Q: What chemical problem does this site pose for an antibody?

A: The target, a DUF1499 domain-containing protein from Microbacterium, presents mostly polar strands, an exposed phenylalanine and a loop with adjacent histidines. A binder must cover the hydrophobic patch while satisfying the polar groups around it. All structures and binding outcomes here are predictions, with no affinity measurements behind them.

Q: The target sequence is: MSSEARQSAEVPGSPQDVAAKVEQALLAEKCTITQRFPEALAVNFTTRKTMLSWELEGQIVVSPGAAGSRIDLVLNTHHNRPVALMDGAKNAKSAKKLMEKITASL

The starting Fv is: VH: EVQLVESGGGLVQPGGSLRLSCVASGLTFDDSALSWVRQAPGKGLEWVSAIIGRKDYTYYSDSVKGRFTISRDSSMNTLYLQMDSLRVEDTAVYFCAREYGRPLPDLPQLPYTFDYWGQGTLVTVSS VL: QSVVTQPPSVSAAPGQKVTISCSGGSFDNGGIYVSWYQQLPGTAPKLLIYDNNKRPSGIPDRFSGSKSGTSATLDITGLQTGDEADYYCGTWDVDSNSAVFGGGTKLTVL

The two are predicted to dock like this:
């Protein structure tokens, strides 16, 4: 079992429009974009570091979906930190919360 | 043993074209993120272009965008750089380099950590 | 476009320690890493340090790296004459979405 956490959502709107809004939602959640993949409608990012949690590494891909677009989110423990600091339950909770924030802002 | 061998360098006039090749051995080419990095005589390293993923997404530095085209042929384990509209400032040794991969399972990372390098091939753009 | 800055040269005697600094890029981003390369005269660069502070197999532990705040360093202890080379830091620039290298540091072992 890895420390990787996944979430997906089906949302209305074209993938290109949704990808732009997803990036804005990530910035609003104080995530930091690290790399962009415009041809894949994807971004790599890190989550906000807090007093209680370290940054997580994340990826989002937006693709065509049944309602218009599909958003796939992956969060994982930062590879420079021991996995014992970031268990699968914490990352799953963080991924769920982040996806809820993203979809609410669309 | 991983080896990267560049070829195709030479002397070319401004406005001309040249195609560089990099043949890889000892590595799996299909999923690797690969770059061209150049070094003008007496100068430092400059990243030029990268190709990533099975769909061959391509990325270019601003200095070469629109003039250079990166591609690869995975059946031949060969990376290419087509250089058009060459300028004197493109004079450099061109290295082929492979990205050290990090495990995020669904997306490749754009290369910026280069664990294998070729020996380079010299391109001279001169009248 | 971010400039990644290194001192142009450093020098020290055999057996001593040097520190080469690197600043700029997106170093305050926790998801951006620094690498270091050695380029001996007339050769291709060789990876010395990746992920800020990790050594590839075959690199002796007298080479070490760190990243803190807005800067990164390469430390070389027990200097040998064979360490005379150009040293480059490499990183990622988020704004230009590209790999970038520092301008390089020439190490002279006196």
């Amino acid at each position: 079992m890895s420390s990787e956490a996944r979430q997906s959502a089906e949302v209305p709107g074209s993938p290109q429009d949704v990808a732009a809004k997803v990036e804005q939602a990530l910035l609003a959640e104080k995530c930091t974009i690290t790399q962009r993949f415009p041809e894949a409608l994807a971004v790599n990012f890190t989550t906000r570091k807090t007093m209680l949690s370290w940054e997580l590494e994340g990826q989002i891909v937006v693709s065509p979906g049944a309602a218009g677009s599909r958003i796939d989110l992956v969060l994982n423990t930062h590879h420079n930190r021991p996995v014992a600091l970031m268990d699968g339950a914490k990352n799953a909770k963080s991924a769920k919360k982040l996806m809820e924030k993203i979809t609410a802002s669309l | 043993e991983v080896q990267l061998v560049e070829s195709g360098g030479g002397l070319v006039q401004p406005g001309g074209s040249l195609r560089l090749s990099c043949v890889a051995s000892g590595l799996t080419f299909d999923d690797s993120a690969l770059s061209w990095v150049r070094q003008a005589p007496g100068k430092g390293l400059e990243w030029v272009s990268a190709i990533i993923g099975r769909k061959d997404y391509t990325y270019y530095s601003d200095s070469v965008k629109g003039r250079f085209t990166i591609s690869r042929d995975s059946s031949m384990n060969t990376l290419y750089l087509q250089m058009d509209s060459l300028r004197v400032e493109d004079t450099a040794v061109y290295f082929c380099a492979r990205e050290y991969g990090r495990p995020l399972p669904d997306l490749p990372q754009l290369p910026y950590t280069f664990d294998y390098w070729g020996q380079g091939t010299l391109v001279t753009v001169s009248s | 476009q971010s400039v990644v800055t290194q001192p142009p040269s450093v020098s020290a005697a055999p057996g001593q320690k040097v520190t080469i600094s690197c600043s700029g890029g997106s170093f305050d981003n926790g998801g951006i890493y620094v690498s270091w390369y050695q380029q001996l005269p007339g050769t291709a660069p060789k990876l010395l340090i990746y992920d800020n502070n990790k050594r590839p197999s075959g690199i002796p532990d007298r080479f070490s790296g760190s990243k803190s705040g807005t800067s990164a360093t390469l430390d070389i202890t027990g200097l040998q004459t064979g360490d005379e080379a150009d040293y480059y830091c490499g990183t990622w620039d988020v704004d230009s979405n590209s790999a970038v290298f520092g301008g390089g540091t020439k190490l002279t072992v006196l």

How do they meet?

A: HC and LC denote the antibody's heavy and light chains, numbered sequentially. HC CDR-H2 covers target F37, E39 and A40, while CDR-H3 stretches across Q35, Q59 and H79. The LC meets target T34 to R36 and the H78 to N80 loop.

Q: Does HC Y57A with LC G31P/D51Y enhance binding?

A: No, predicted binding falls sharply, and no reliable pose emerges. Alanine removes the ring lying on target E39 and A40, proline constrains CDR-L1 near target T34, and tyrosine replaces an aspartate hydrogen-bonded to target H79. Any of these could be responsible.

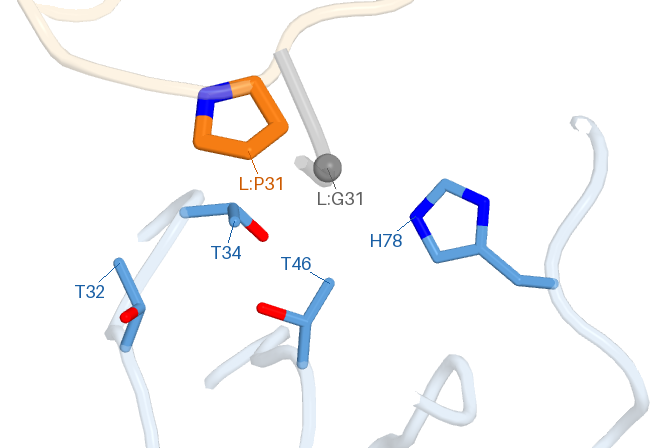
LC G31P is shown near target T32, T34, T46 and H78, with the old side chain gray, the new one orange and target residues blue. Here and below, any dashes link polar atoms that lie close in one sampled model; a bond that most other predictions lack is treated as absent in the text.

Q: Report the expected outcome of HC P108L with LC Y33H.

A: Binding is likely improved, and this mutant becomes the running best. In CDR-H3, proline only grazes target F37 and N44; leucine packs against F37 and makes backbone hydrogen bonds to N44 and Q59, plausibly helped by the amide hydrogen that proline lacks. In CDR-L1, histidine gives up tyrosine's contacts with target E57 and N80 but hydrogen-bonds to H78 and H79.

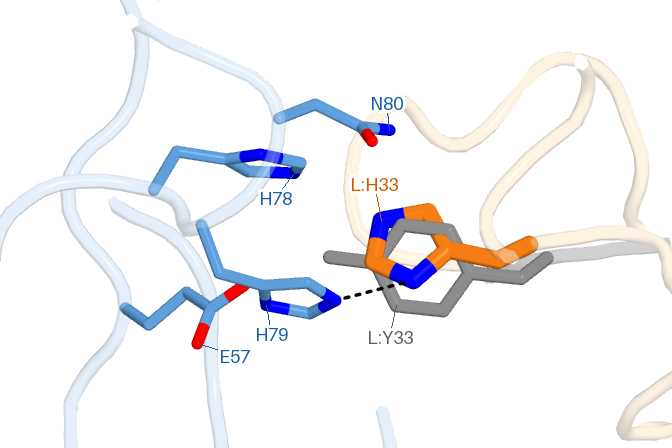
LC Y33H is shown with target E57, H78, H79 and N80.

Q: What is the expected outcome of HC D106G/L107N with LC G30A?

A: Probably improved binding, so all three carry forward. Glycine forfeits a salt bridge to target R6, and asparagine trades packing on Q59 and V74 for a backbone hydrogen bond to Q59. LC A30 settles against target E55, with a backbone hydrogen bond to H78. HC P103 now packs on target H79, and HC P105 on E57 and G58, suggesting a better-seated CDR-H3.

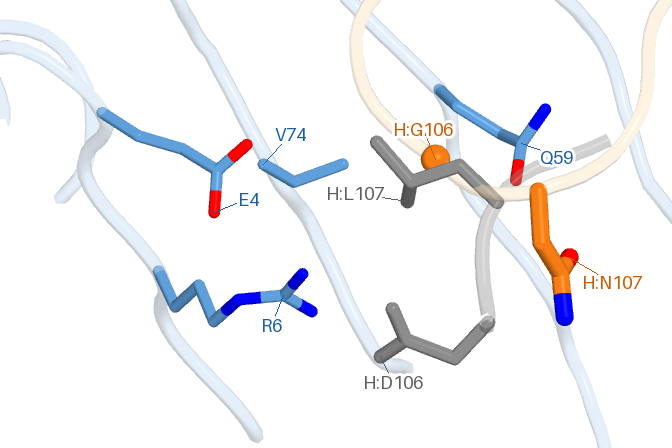
HC L107N and D106G are shown with target E4, R6, Q59 and V74.

Q: Would HC L108P with LC H33Y compromise the hold on the target?

A: Yes, likely severely. Proline still reaches target F37 but loses the backbone hydrogen bonds to N44 and Q59. Tyrosine regains target E57 and N80, yet the new packing by HC P103 and P105 disappears. The result supports the earlier pair without separating its members.

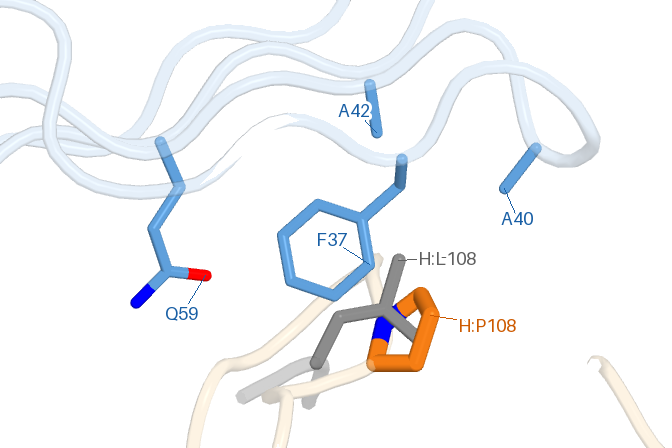
HC L108P is shown with target F37, A40, A42 and Q59.

Q: Does HC Y57I/Y112L enhance binding?

A: No, predicted binding is much weaker. Isoleucine keeps target A40 but loses E39, perhaps because it lacks the ring's reach. Leucine drops a marginal CDR-H3 contact with target Q35, and HC P103, HC P105 and LC I32 also lose packing.

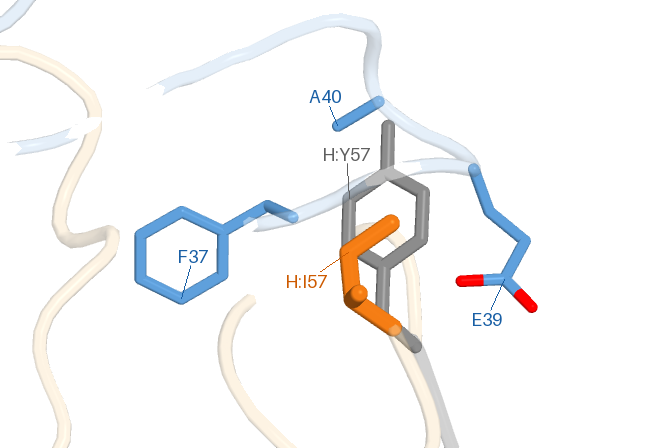
HC Y57I is shown with target F37, E39 and A40.

Q: Report the expected outcome of HC G106S/L108N.

A: Binding is likely heavily impaired. Asparagine hydrogen-bonds to target Q59 but leaves F37, whose ring should prefer a hydrophobic neighbor. Serine makes no stable contact where glycine brushes target Q59 and V74, and HC P105 comes away from E57, G58 and N76.

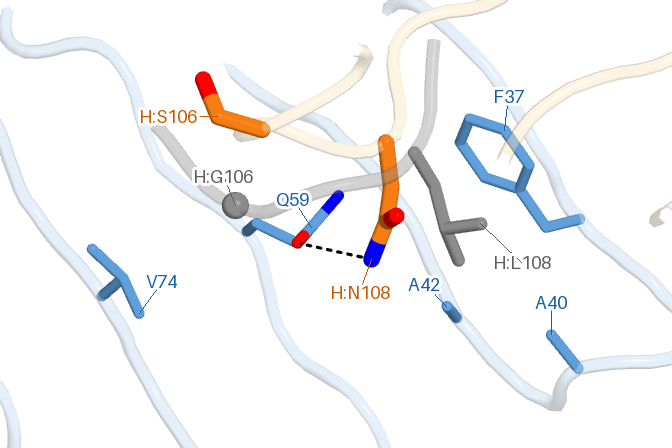
HC L108N and G106S are shown with target F37, A40, A42, Q59 and V74.

Q: What is the expected outcome of LC N29L/D51F?

A: Probably greatly diminished binding. Leucine packs on target T32 just as asparagine does. In CDR-L2, phenylalanine touches target H79 but cannot replace aspartate's hydrogen bond, and HC R102 and P103 lose that histidine too. This points tentatively to position 51.

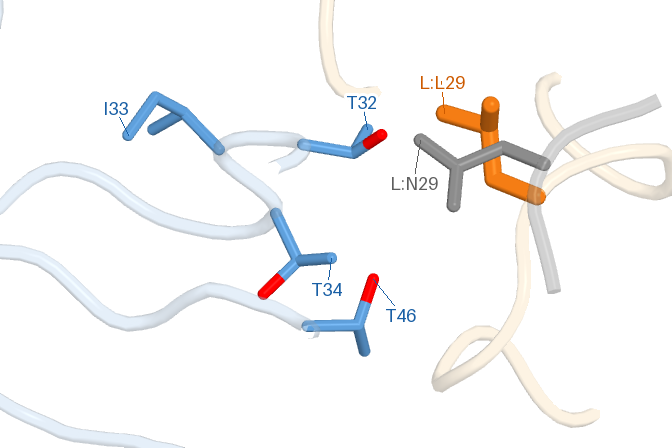
LC N29L is shown with target T32, I33, T34 and T46.

Q: Would HC Y100P/R102K compromise the hold?

A: Yes, it is expected to loosen. Tyrosine skims target H79 and arginine packs against it, whereas neither replacement keeps a lasting contact. HC P103 and P105 also lose packing. Lysine preserves the charge, so arginine's flat guanidinium may matter, though proline could instead be distorting CDR-H3.

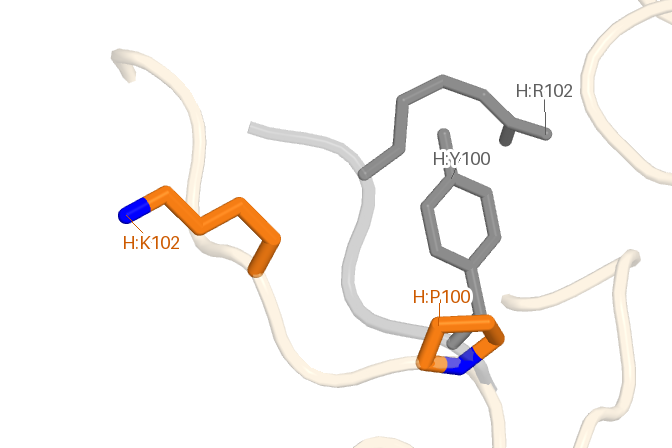
HC R102K and Y100P are shown with the old binder laid onto the new pose and no target residue close enough to draw.

Q: Does HC P103A with LC D51G enhance binding?

A: No, a large loss is predicted. Both substitutions abandon target H79, removing proline's packing and aspartate's hydrogen bond. LC H33 picks up target H78 and N80, apparently too little compensation, while HC P105 again loses its packing.

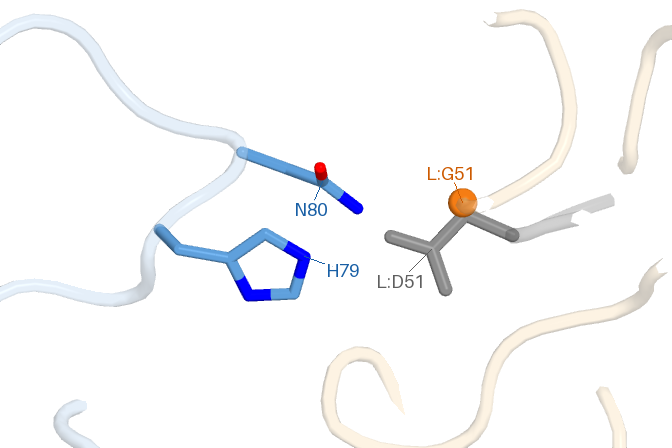
LC D51G is shown with target H79 and N80.

Q: Report the expected outcome of HC G106D with LC H33Y.

A: Binding is likely impaired. Aspartate returns without its salt bridge to target R6 and merely grazes Q59. Tyrosine hydrogen-bonds to target E57 and H78, but HC P105 loses E57, G58 and N76. Tyrosine may compete with that proline for space near E57.

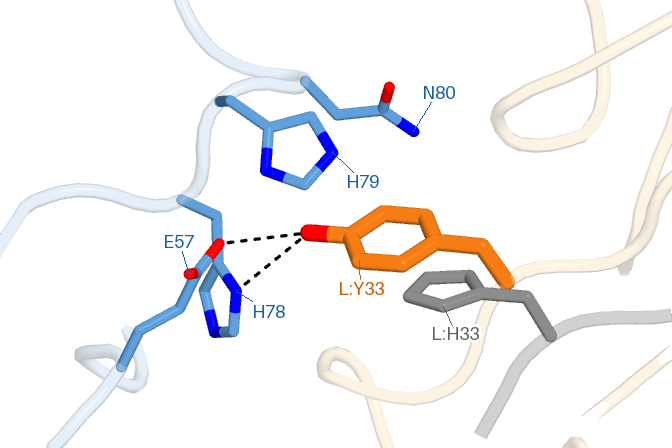
LC H33Y is shown with target E57, H78, H79 and N80.

Q: What is the expected outcome of HC E99D/L104I?

A: Probably improved binding, making this the running best. Neither acid at position 99 holds a contact with the target. Isoleucine, like leucine, lightly touches target E57 and H79, and now brushes N44. These contacts do not explain the gain; a subtle change in CDR-H3 shape is possible.

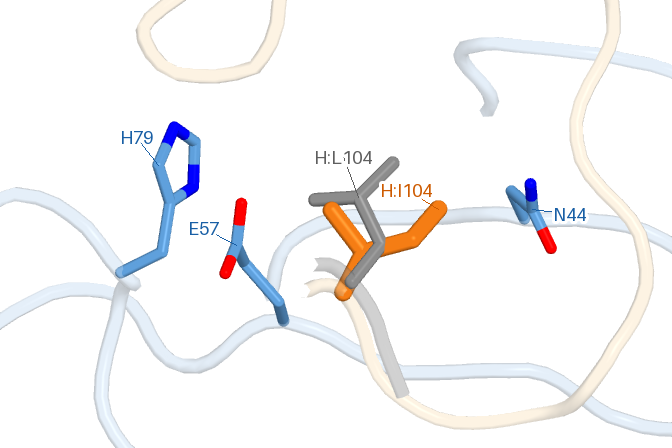
HC L104I is shown with target N44, E57 and H79.

Q: Would HC Y112F with LC G31L compromise the hold?

A: Yes, likely by a wide margin. Phenylalanine loses tyrosine's faint contact with target Q35. Leucine packs on target T34, F45, T46 and E57, which glycine hardly touches or misses. However, HC R102 and P103 lose target H79, and the hydrogen bond to E39 passes from HC Y59 to T58. The added bulk may shift the antibody.

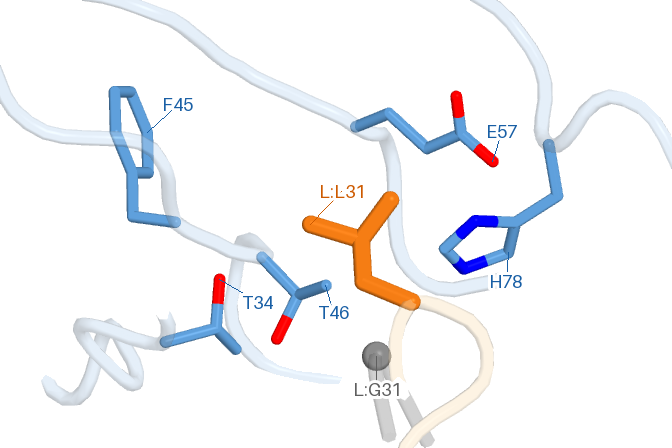
LC G31L is shown with target T34, F45, T46, E57 and H78.

Q: Does HC T58Y/L110D enhance binding?

A: No, predicted binding drops steeply, leaving no trustworthy pose. Threonine is peripheral, just reaching target E39, whereas leucine packs on Q35 and F37 and makes a backbone hydrogen bond to Q35. Burying a charge there would be costly, making L110D the likelier cause.

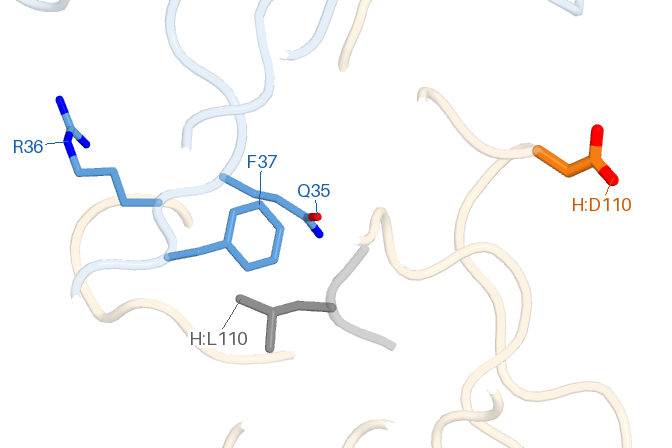
HC L110D is shown near target Q35, R36 and F37, with the mutant laid onto the earlier design's pose.

Q: Report the expected outcome of LC A30S/D51Q/W92Y.

A: Binding is likely badly impaired, and the model cannot place the antibody with confidence. The substitutions alter alanine's packing on target E55, aspartate's hydrogen bond to H79, and a CDR-L3 tryptophan that lies on Q35 and hydrogen-bonds to the T34 backbone. Their effects cannot be separated.

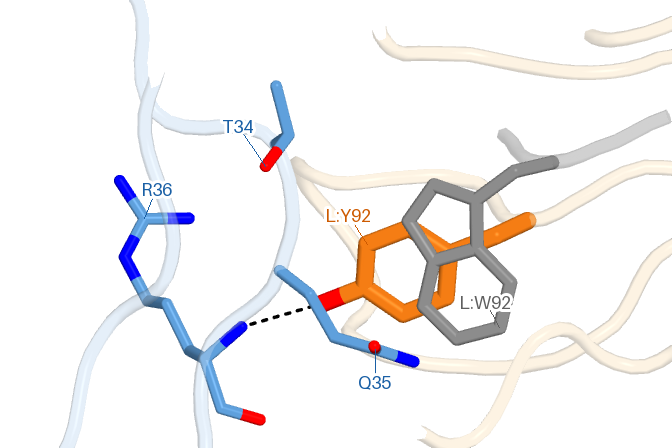
LC W92Y is shown with target T34, Q35 and R36.

Q: What is the expected outcome of LC I32Q/V94H?

A: Probably little change, so the running best stays. Glutamine loses isoleucine's packing on target T34, histidine keeps valine's, and LC N29 leaves target T32. This edge of the interface seems tolerant.

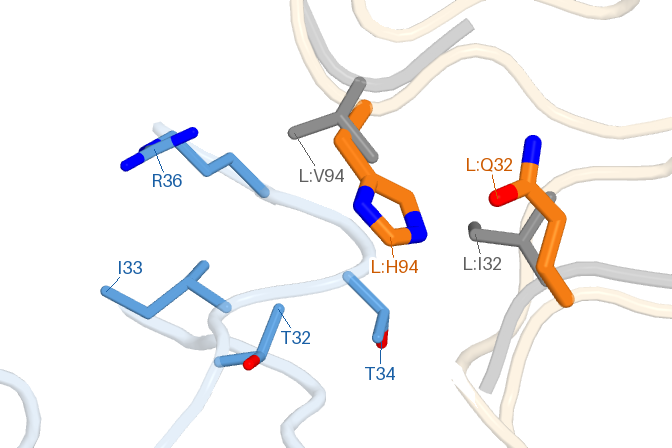
LC V94H and I32Q are shown with target T32, I33, T34 and R36.

Q: Would LC A30G/W92Y compromise the hold?

A: Yes, likely severely, with no dependable pose. Glycine removes the methyl group beside target E55, but earlier designs dock with glycine there. Suspicion therefore falls on W92Y, since tyrosine may not reproduce the indole's hydrogen bond to target T34 and its packing on Q35.

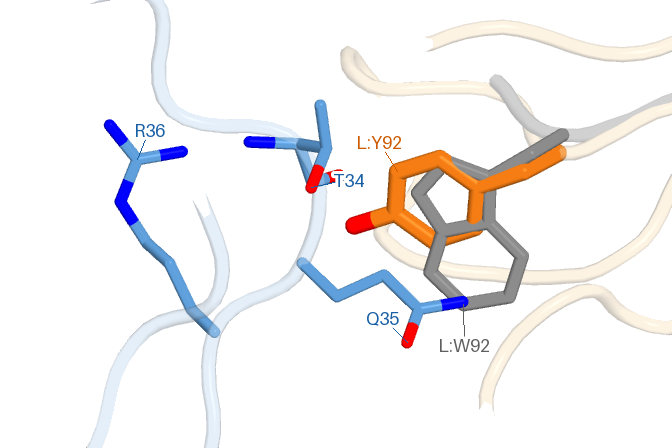
LC W92Y is shown near target T34, Q35 and R36, with the mutant laid onto the earlier design's pose.

Q: Which design is best overall?

A: The one carrying HC E99D/L104I/D106G/L107N/P108L and LC G30A/Y33H. It is predicted to bind far better than the start, with a confidently modelled interface.

Its sequence is: VH: EVQLVESGGGLVQPGGSLRLSCVASGLTFDDSALSWVRQAPGKGLEWVSAIIGRKDYTYYSDSVKGRFTISRDSSMNTLYLQMDSLRVEDTAVYFCARDYGRPIPGNLQLPYTFDYWGQGTLVTVSS VL: QSVVTQPPSVSAAPGQKVTISCSGGSFDNAGIHVSWYQQLPGTAPKLLIYDNNKRPSGIPDRFSGSKSGTSATLDITGLQTGDEADYYCGTWDVDSNSAVFGGGTKLTVL

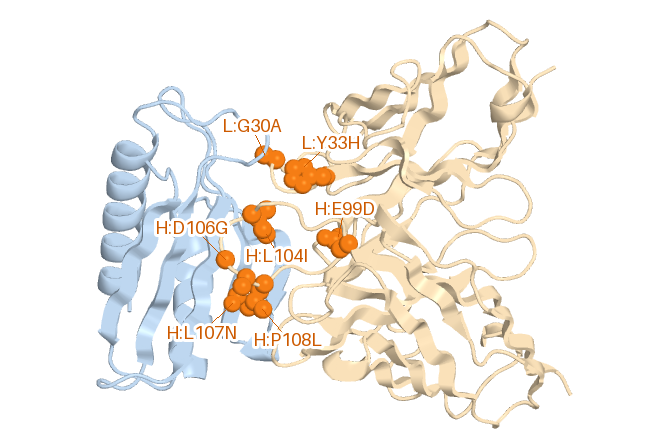
The final complex is shown with the target pale blue, the binder pale orange and side chains that differ from the start as orange spheres.

Q: What does this target want from a binder?

A: The predictions favor hydrophobic cover for target F37 from HC I52, L108 and L110, backbone hydrogen bonds from CDR-H3 to Q35, N44 and Q59, and an aromatic HC Y57 over E39 and A40. Around target H79, they favor packing by HC R102, HC P103 and LC H33, with LC D51 as hydrogen-bond partner. They also favor HC P105 seated by target E57, the LC W92 indole at the T34 backbone, and small residues at HC 106 and LC 30 and 31.

They disfavor polar replacements for the leucines beside target F37, proline at HC 108, tyrosine at LC 33 or 92, and new contacts gained at the expense of CDR-H3 packing. Because every mutant combines substitutions, each single-position preference remains an inference.